Interviewer: The target is the Coenzyme Q-binding protein COQ10 START domain-containing protein from Enterobacteriaceae.

Target sequence: MYVIFKPIQNRIDMAYIKYFISVPYSVEQMFNLVNDINSYTKFLPGCNVSKILEKNNNELIAEMNIVSNGIVRSLITHNFFINNKSISILLVKGPFKSFYGYWEFIPITSTVSRIEYSSHYEFKSIFIEKIFNHIFKNKYKNIITAFISRAHVIYGTYRIL

Starting minibinder: MKLKLNEKFARLRQKFFTPDGKPKPDLIPLVPGAKSFEDLPEEVKERRRKFFRSLNEEVKKYR

Co-folded model of the target and the binder:
């Protein structure tokens, strides 16, 4: 007979996600939207702090939070980017054991682009994972769909100016 | 705590990333058809764990 206690048997392992979609917006429009970190609180559910702390021509440091099920965690990121092409996201502080995010902006035509987001991440604990992983893994309501919905609001076809 | 951009970030980028901002390919092999981390061969999983955990340890030095 062995003693069963409920240890953390399901150790957090690394996750990998990749999402992509083509949108009727240019790479410049989509890059500027994603790189406009100060605007995130306007449209990202569960984000009520988002600000650039320092920025230059190819990199920035940002502070933001994520809120889910009444639980709040702060994030500090270092992002480096190539204008209209890519954004790489490193996590300086947050609820992750490791994190890397990558946006790629691929022109199809001058007015149509393919947007890719990928990430490797490990949460610090299974408890945190259960609270926040839906932000990354829900195929119908995730990071890329929030930005696409925002793009429709600010660039949508019936407001061409 | 107030973080500032500095040369440590540039050295970190040069260590882990190609100039176009992607992880260096000799450290992260491609696996065609993989849709998730669980689809990867175990050797590739270990290389990705090592890469991204090492990256995070370096980034923590800026706190």
């Amino acid at each position: 007979m062995y003693v069963i206690f409920k240890p953390i048997q399901n150790r957090i392992d690394m996750a990998y996600i990749k999402y992509f979609i083509s949108v009727p917006y240019s790479v410049e429009q989509m890059f500027n939207l994603v790189n406009d970190i100060n605007s995130y609180t306007k449209f990202l559910p569960g984000c009520n702090v988002s600000k650039i702390l320092e920025k230059n021509n190819n990199e920035l440091i940002a502070e933001m939070n994520i809120v889910s099920n009444g639980i709040v965690r702060s994030l500090i990121t270092h992002n480096f980017f190539i204008n209209n092409k890519s954004i790489s996201i490193l996590l300086v502080k947050g609820p992750f054991k490791s994190f890397y995010g990558y946006w790629e902006f691929i022109p199809i035509t001058s007015t149509v682009s393919r947007i890719e987001y990928s990430s490797h991440y490990e949460f610090k604990s299974i408890f945190i994972e259960k609270i926040f992983n839906h932000i990354f893994k829900n195929k119908y309501k995730n990071i890329i769909t929030a930005f696409i919905s925002r793009a429709h609001v600010i660039y949508g076809t019936y407001r061409i100016l | 705590m107030k973080l500032k951009l500095n040369e440590k970030f540039a050295r970190l980028r040069q260590k882990f990333f190609t100039p176009d901002g992607k992880p260096k390919p000799d450290l992260i092999p491609l696996v065609p058809g993989a849709k998730s981390f669980e689809d990867l061969p175990e050797e590739v999983k270990e290389r990705r764990r090592k890469f991204f955990r090492s990256l995070n340890e370096e980034v923590k030095k800026y706190r």

Designer: All structures and binding effects here are predicted by computation, not measured in a laboratory.

Interviewer: Does aspartate in place of the binder's Phe37 strengthen its hold on the target?

Designer: Yes, predicted binding strengthens. This loop phenylalanine rests against the target's Met14, Ala15 and Tyr16. Aspartate gives up Met14 but hydrogen-bonds to the Tyr16 backbone and forms a salt bridge with target Lys137. Binder Lys35 also pairs backbones with target Lys18, so the loop probably fastens better along this strand. This candidate becomes the baseline.

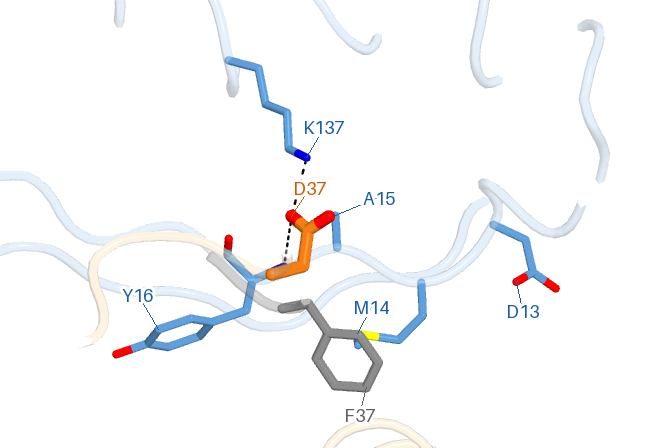
Aspartate in place of Phe37 near target Ala15, Tyr16 and Lys137, with the old side chain gray, the new one orange and target residues blue. Throughout, dashed lines are the polar contacts of just the one model drawn; only those that persist from model to model count as bonds in the text.

Interviewer: Describe the change in predicted affinity with serine in place of Lys35.

Designer: It falls. Serine keeps the loop's backbone bond to target Lys18 but loses lysine's contact with target Phe20, presumably because it is too short.

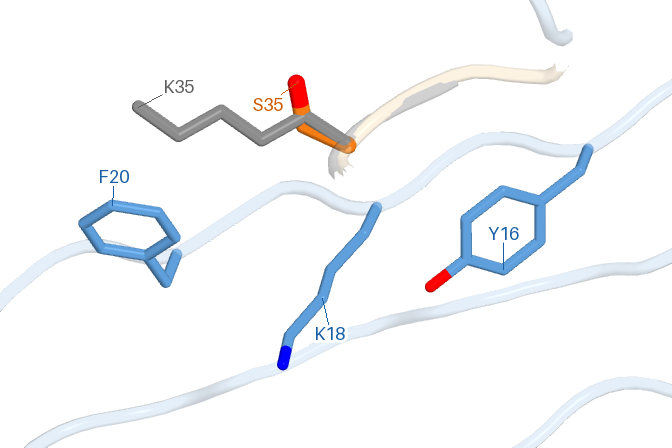
Serine in place of Lys35, with target Lys18 and Phe20.

Interviewer: Does glutamate in place of Asp37 improve recognition of the target?

Designer: No, predicted recognition worsens sharply. The charge and backbone pairing remain, but the Ala15 contact, the additional bond to Tyr16 and the Lys137 salt bridge all leave the interface. One extra carbon apparently misplaces the carboxylate.

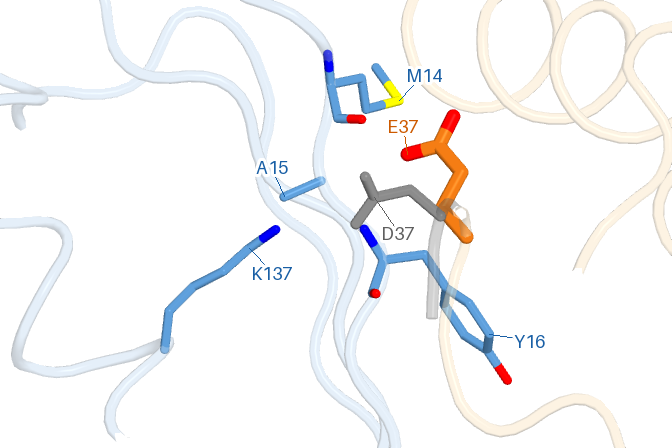
Glutamate in place of Asp37, with target Ala15, Tyr16 and Lys137.

Interviewer: Is aspartate in place of Ala34 harmful or helpful to the complex?

Designer: Harmful, by prediction. This loop alanine only grazes the target's Tyr16 and Lys18. Aspartate finds no lasting partner, and neighboring binder Lys35 loses its hold on target Lys18 and Phe20, suggesting a disturbed loop.

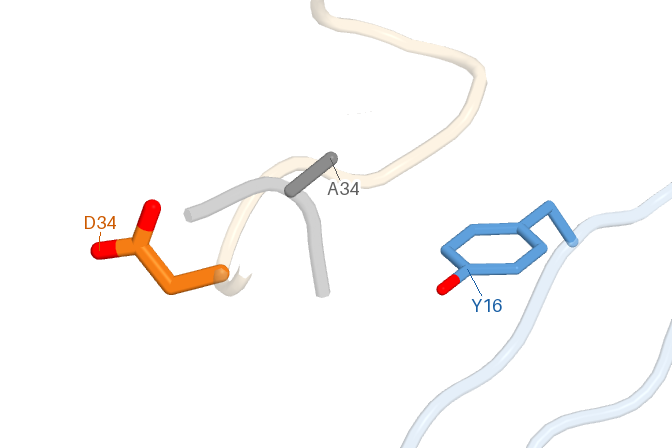
Aspartate in place of Ala34, with target Tyr16.

Interviewer: With leucine in place of Val59, can the binder out-bind the baseline?

Designer: Yes, it is predicted to, and this becomes the new baseline. Valine, in the second helix, leans on target Val92, whereas leucine merely brushes target Leu91. The gain may be indirect: binder Arg48 bonds to the target's Met14 backbone, Phe52 and Asn56 engage target Ser98, and Arg53 no longer sits near the like charge of target Lys97, though it loses a salt bridge to target Glu122.

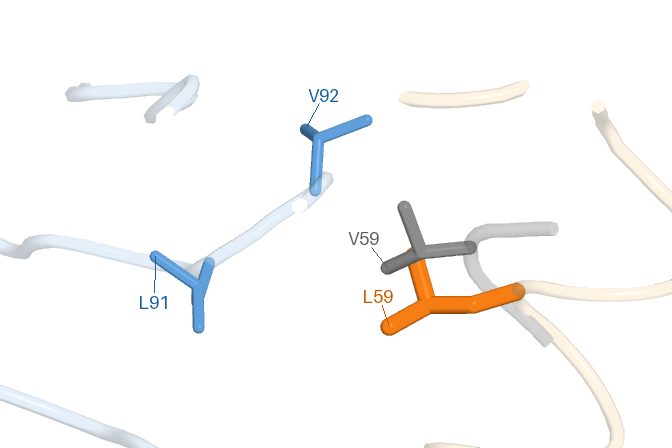
Leucine in place of Val59, with target Leu91 and Val92.

Interviewer: What would you anticipate from tryptophan in place of Leu40?

Designer: A steep decline in predicted binding. The loop leucine lies against target Tyr16. Tryptophan keeps that contact and reaches target His120, but binder Asp37 loses its backbone pairing with Tyr16. The bulky ring may push the loop off the strand.

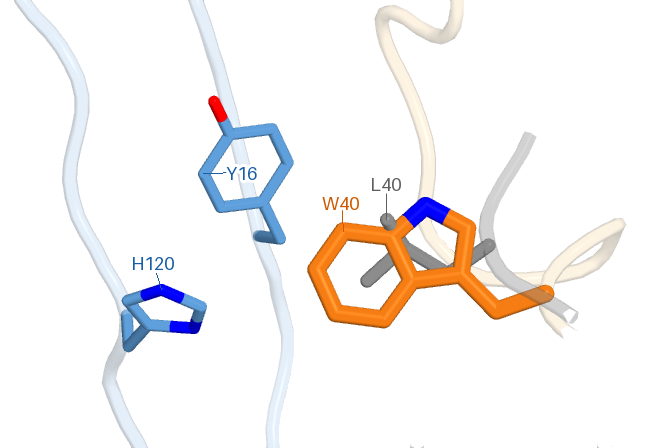
Tryptophan in place of Leu40, with target Tyr16 and His120.

Interviewer: Does proline in place of Arg48 strengthen binding?

Designer: No, predicted binding gets far weaker, and the binder cannot be placed reliably. From the second helix, arginine touches and hydrogen-bonds to the target's Met14 and His120. Proline cannot donate those bonds and probably distorts the helix too.

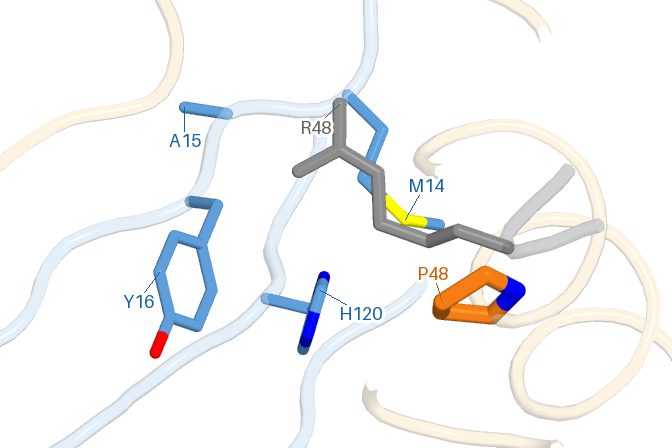
Proline in place of Arg48, with target Met14 and His120.

Interviewer: How does predicted affinity respond to histidine in place of Asp20?

Designer: It holds steady, so the baseline stays. This loop aspartate makes backbone hydrogen bonds with the target's Ser86 and Tyr102, while histidine only skims them and Ile82. Contacts come and go elsewhere, including a new bond from binder Arg13 to target His78, and may balance out.

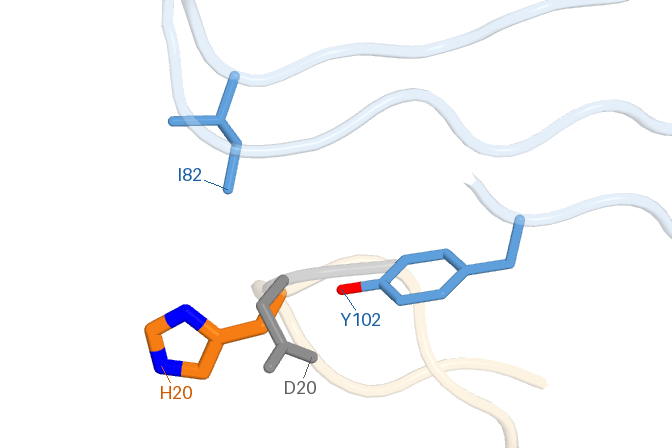
Histidine in place of Asp20, with target Ile82 and Tyr102.

Interviewer: Is the target recognized better with glutamine in place of Phe17?

Designer: No, predicted recognition is much worse, and no trustworthy arrangement emerges. The loop phenylalanine nestles among the target's Phe80, Leu90 and Tyr100. A polar amide is likely a poor substitute on that hydrophobic patch.

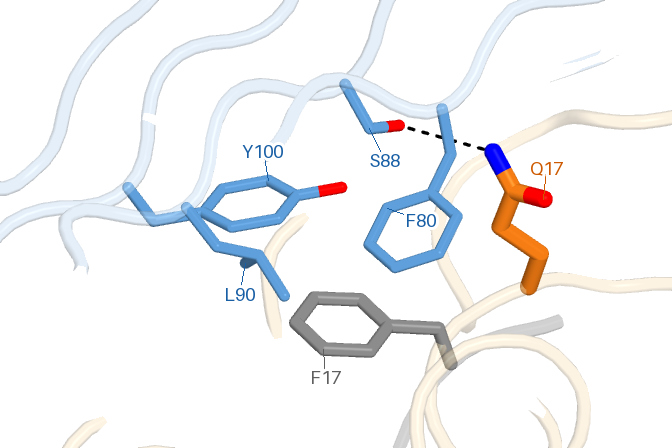
Glutamine in place of Phe17, with target Phe80, Leu90 and Tyr100.

Interviewer: Does tyrosine in place of Lys35 harm or help the complex?

Designer: It is predicted to harm it. Lysine's contacts with target Lys18 and Phe20 give way to backbone pairing with target Tyr16, which binder Asp37 loses. The loop seems to slip along the strand, and new contacts from binder Leu27, Ile28 and Pro32 do not compensate.

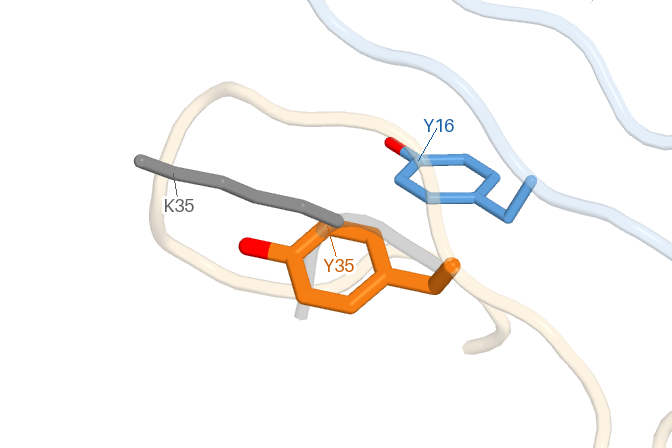
Tyrosine in place of Lys35 near target Tyr16, with the old binder overlaid on the new pose.

Interviewer: Can a candidate with isoleucine in place of Ala34 out-bind the baseline?

Designer: No, it is predicted to fall far short, with its placement left uncertain. Alanine's faint contacts with target Tyr16 and Lys18 hardly explain that. Since aspartate also fares worse, I infer that this position needs a small side chain.

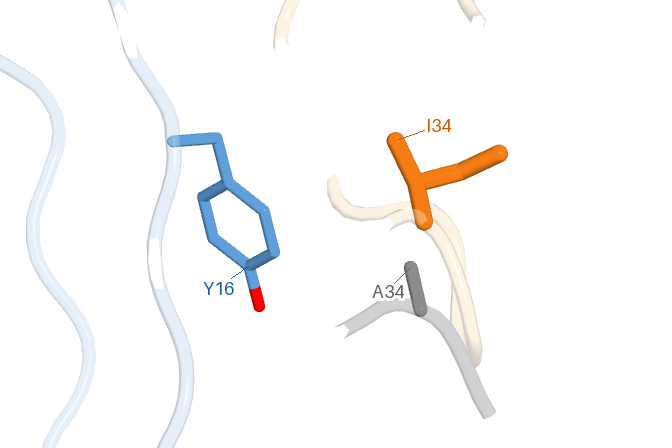
Isoleucine in place of Ala34, with target Tyr16.

Interviewer: What would you expect from isoleucine in place of Asp37?

Designer: A large drop in predicted binding. Aspartate's backbone pairing with target Tyr16 and salt bridge to Lys137 give way to glancing contacts with Met14 and Tyr16. Binder Lys35 and Leu40 lose contacts too. Given the phenylalanine and glutamate results, this site appears to need both short reach and polarity.

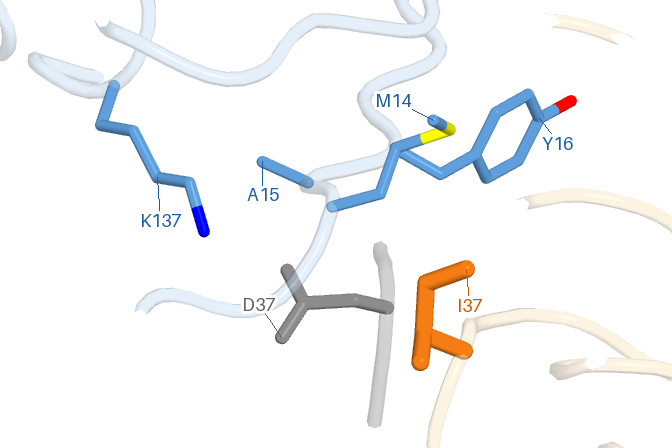
Isoleucine in place of Asp37, with target Met14, Tyr16 and Lys137.

Interviewer: Does phenylalanine in place of Arg63 tighten the binder's hold?

Designer: Yes, the predicted hold tightens, making this the baseline. The terminal arginine touches target Val92 and hydrogen-bonds to its backbone, while phenylalanine keeps only the nonpolar contact. A ring may cover valine better, though the contacts alone do not explain the gain.

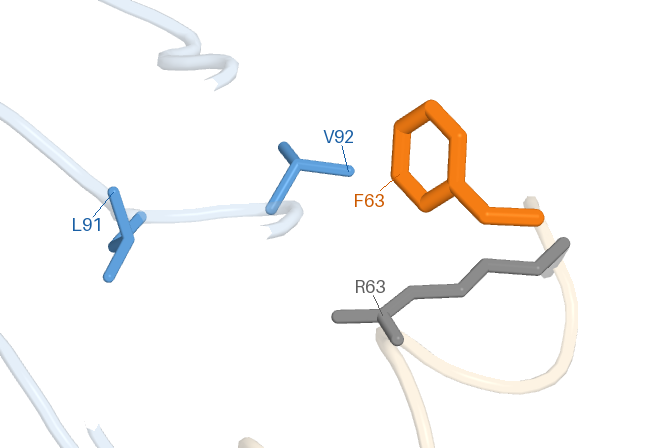
Phenylalanine in place of Arg63, with target Leu91 and Val92.

Interviewer: Describe what lysine in place of Arg13 does to predicted affinity.

Designer: Predicted affinity falls. From the first helix, both residues form a salt bridge with target Glu59 and touch target Phe80, so the cause is unclear. Arginine's flat end may suit the ring better. Farther away, binder Arg48 loses its bond to target His120, and Phe52 leaves target Met14 and Ser98.

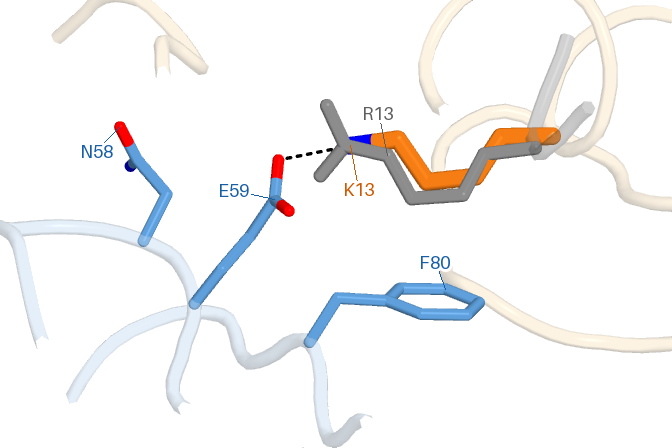
Lysine in place of Arg13, with target Glu59 and Phe80.

Interviewer: On the current baseline, does serine in place of Lys35 improve recognition?

Designer: No, predicted recognition worsens, this time greatly. Again the backbone bond to target Lys18 survives and the Phe20 contact disappears. The contacts do not show why the penalty is larger here.

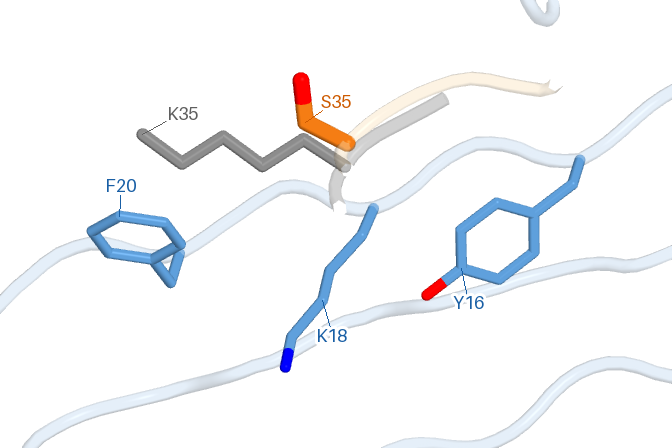
Serine in place of Lys35, with target Tyr16, Lys18 and Phe20.

Interviewer: Is proline in place of Lys4 harmful or helpful?

Designer: The prediction is that it is harmful. This loop lysine lightly touches the target's Glu54 and Ile61, and proline makes no persistent contact. Adjacent binder Leu5 loses its backbone bond to Glu54, perhaps because proline constrains the chain.

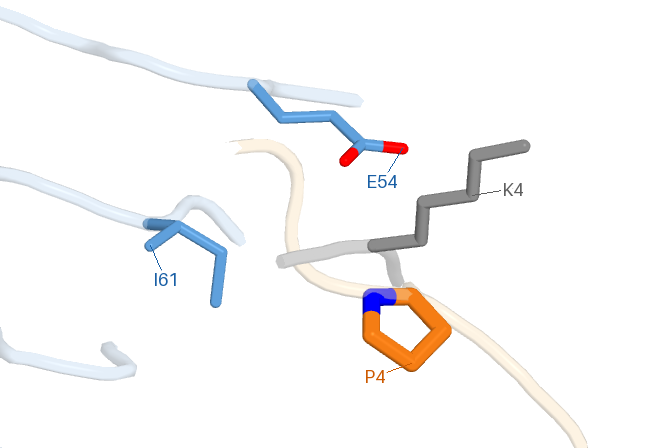
Proline in place of Lys4, with target Glu54 and Ile61.

Interviewer: Which design is best overall?

Designer: The one carrying Asp37, Leu59 and Phe63. It is predicted to bind far better than the starting design, with a confidently modelled interface.

Final sequence: MKLKLNEKFARLRQKFFTPDGKPKPDLIPLVPGAKSDEDLPEEVKERRRKFFRSLNEELKKYF

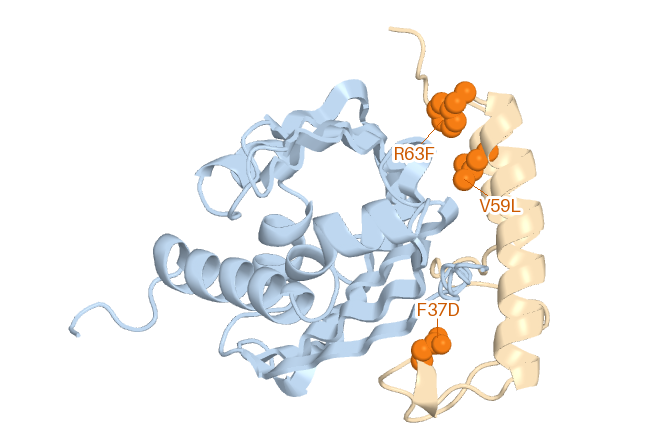
The final complex, with the target pale blue, the binder pale orange and side chains that differ from the start as orange spheres.

Interviewer: What does this target want from a binder?

Designer: The predictions favor a loop paired with the target strand around Tyr16 and Lys18. On the binder, that means short, polar Asp37, long Lys35 reaching target Phe20, small Ala34 and medium-sized Leu40.

They also favor aromatic Phe17 on the target's Phe80, Leu90 and Tyr100, Arg13 beside target Glu59, and Arg48 against target Met14 and His120. Hydrophobic Leu59 and Phe63 suit the end near target Val92, while binder position 20 tolerates histidine. Binder Leu5 and Phe52 make broad contacts, but no candidate tests them.

The predictions argue against proline at binder positions 4 or 48, a polar residue at 17, extra bulk at 34 or 40, and assuming that a replacement with the same charge will do the same job.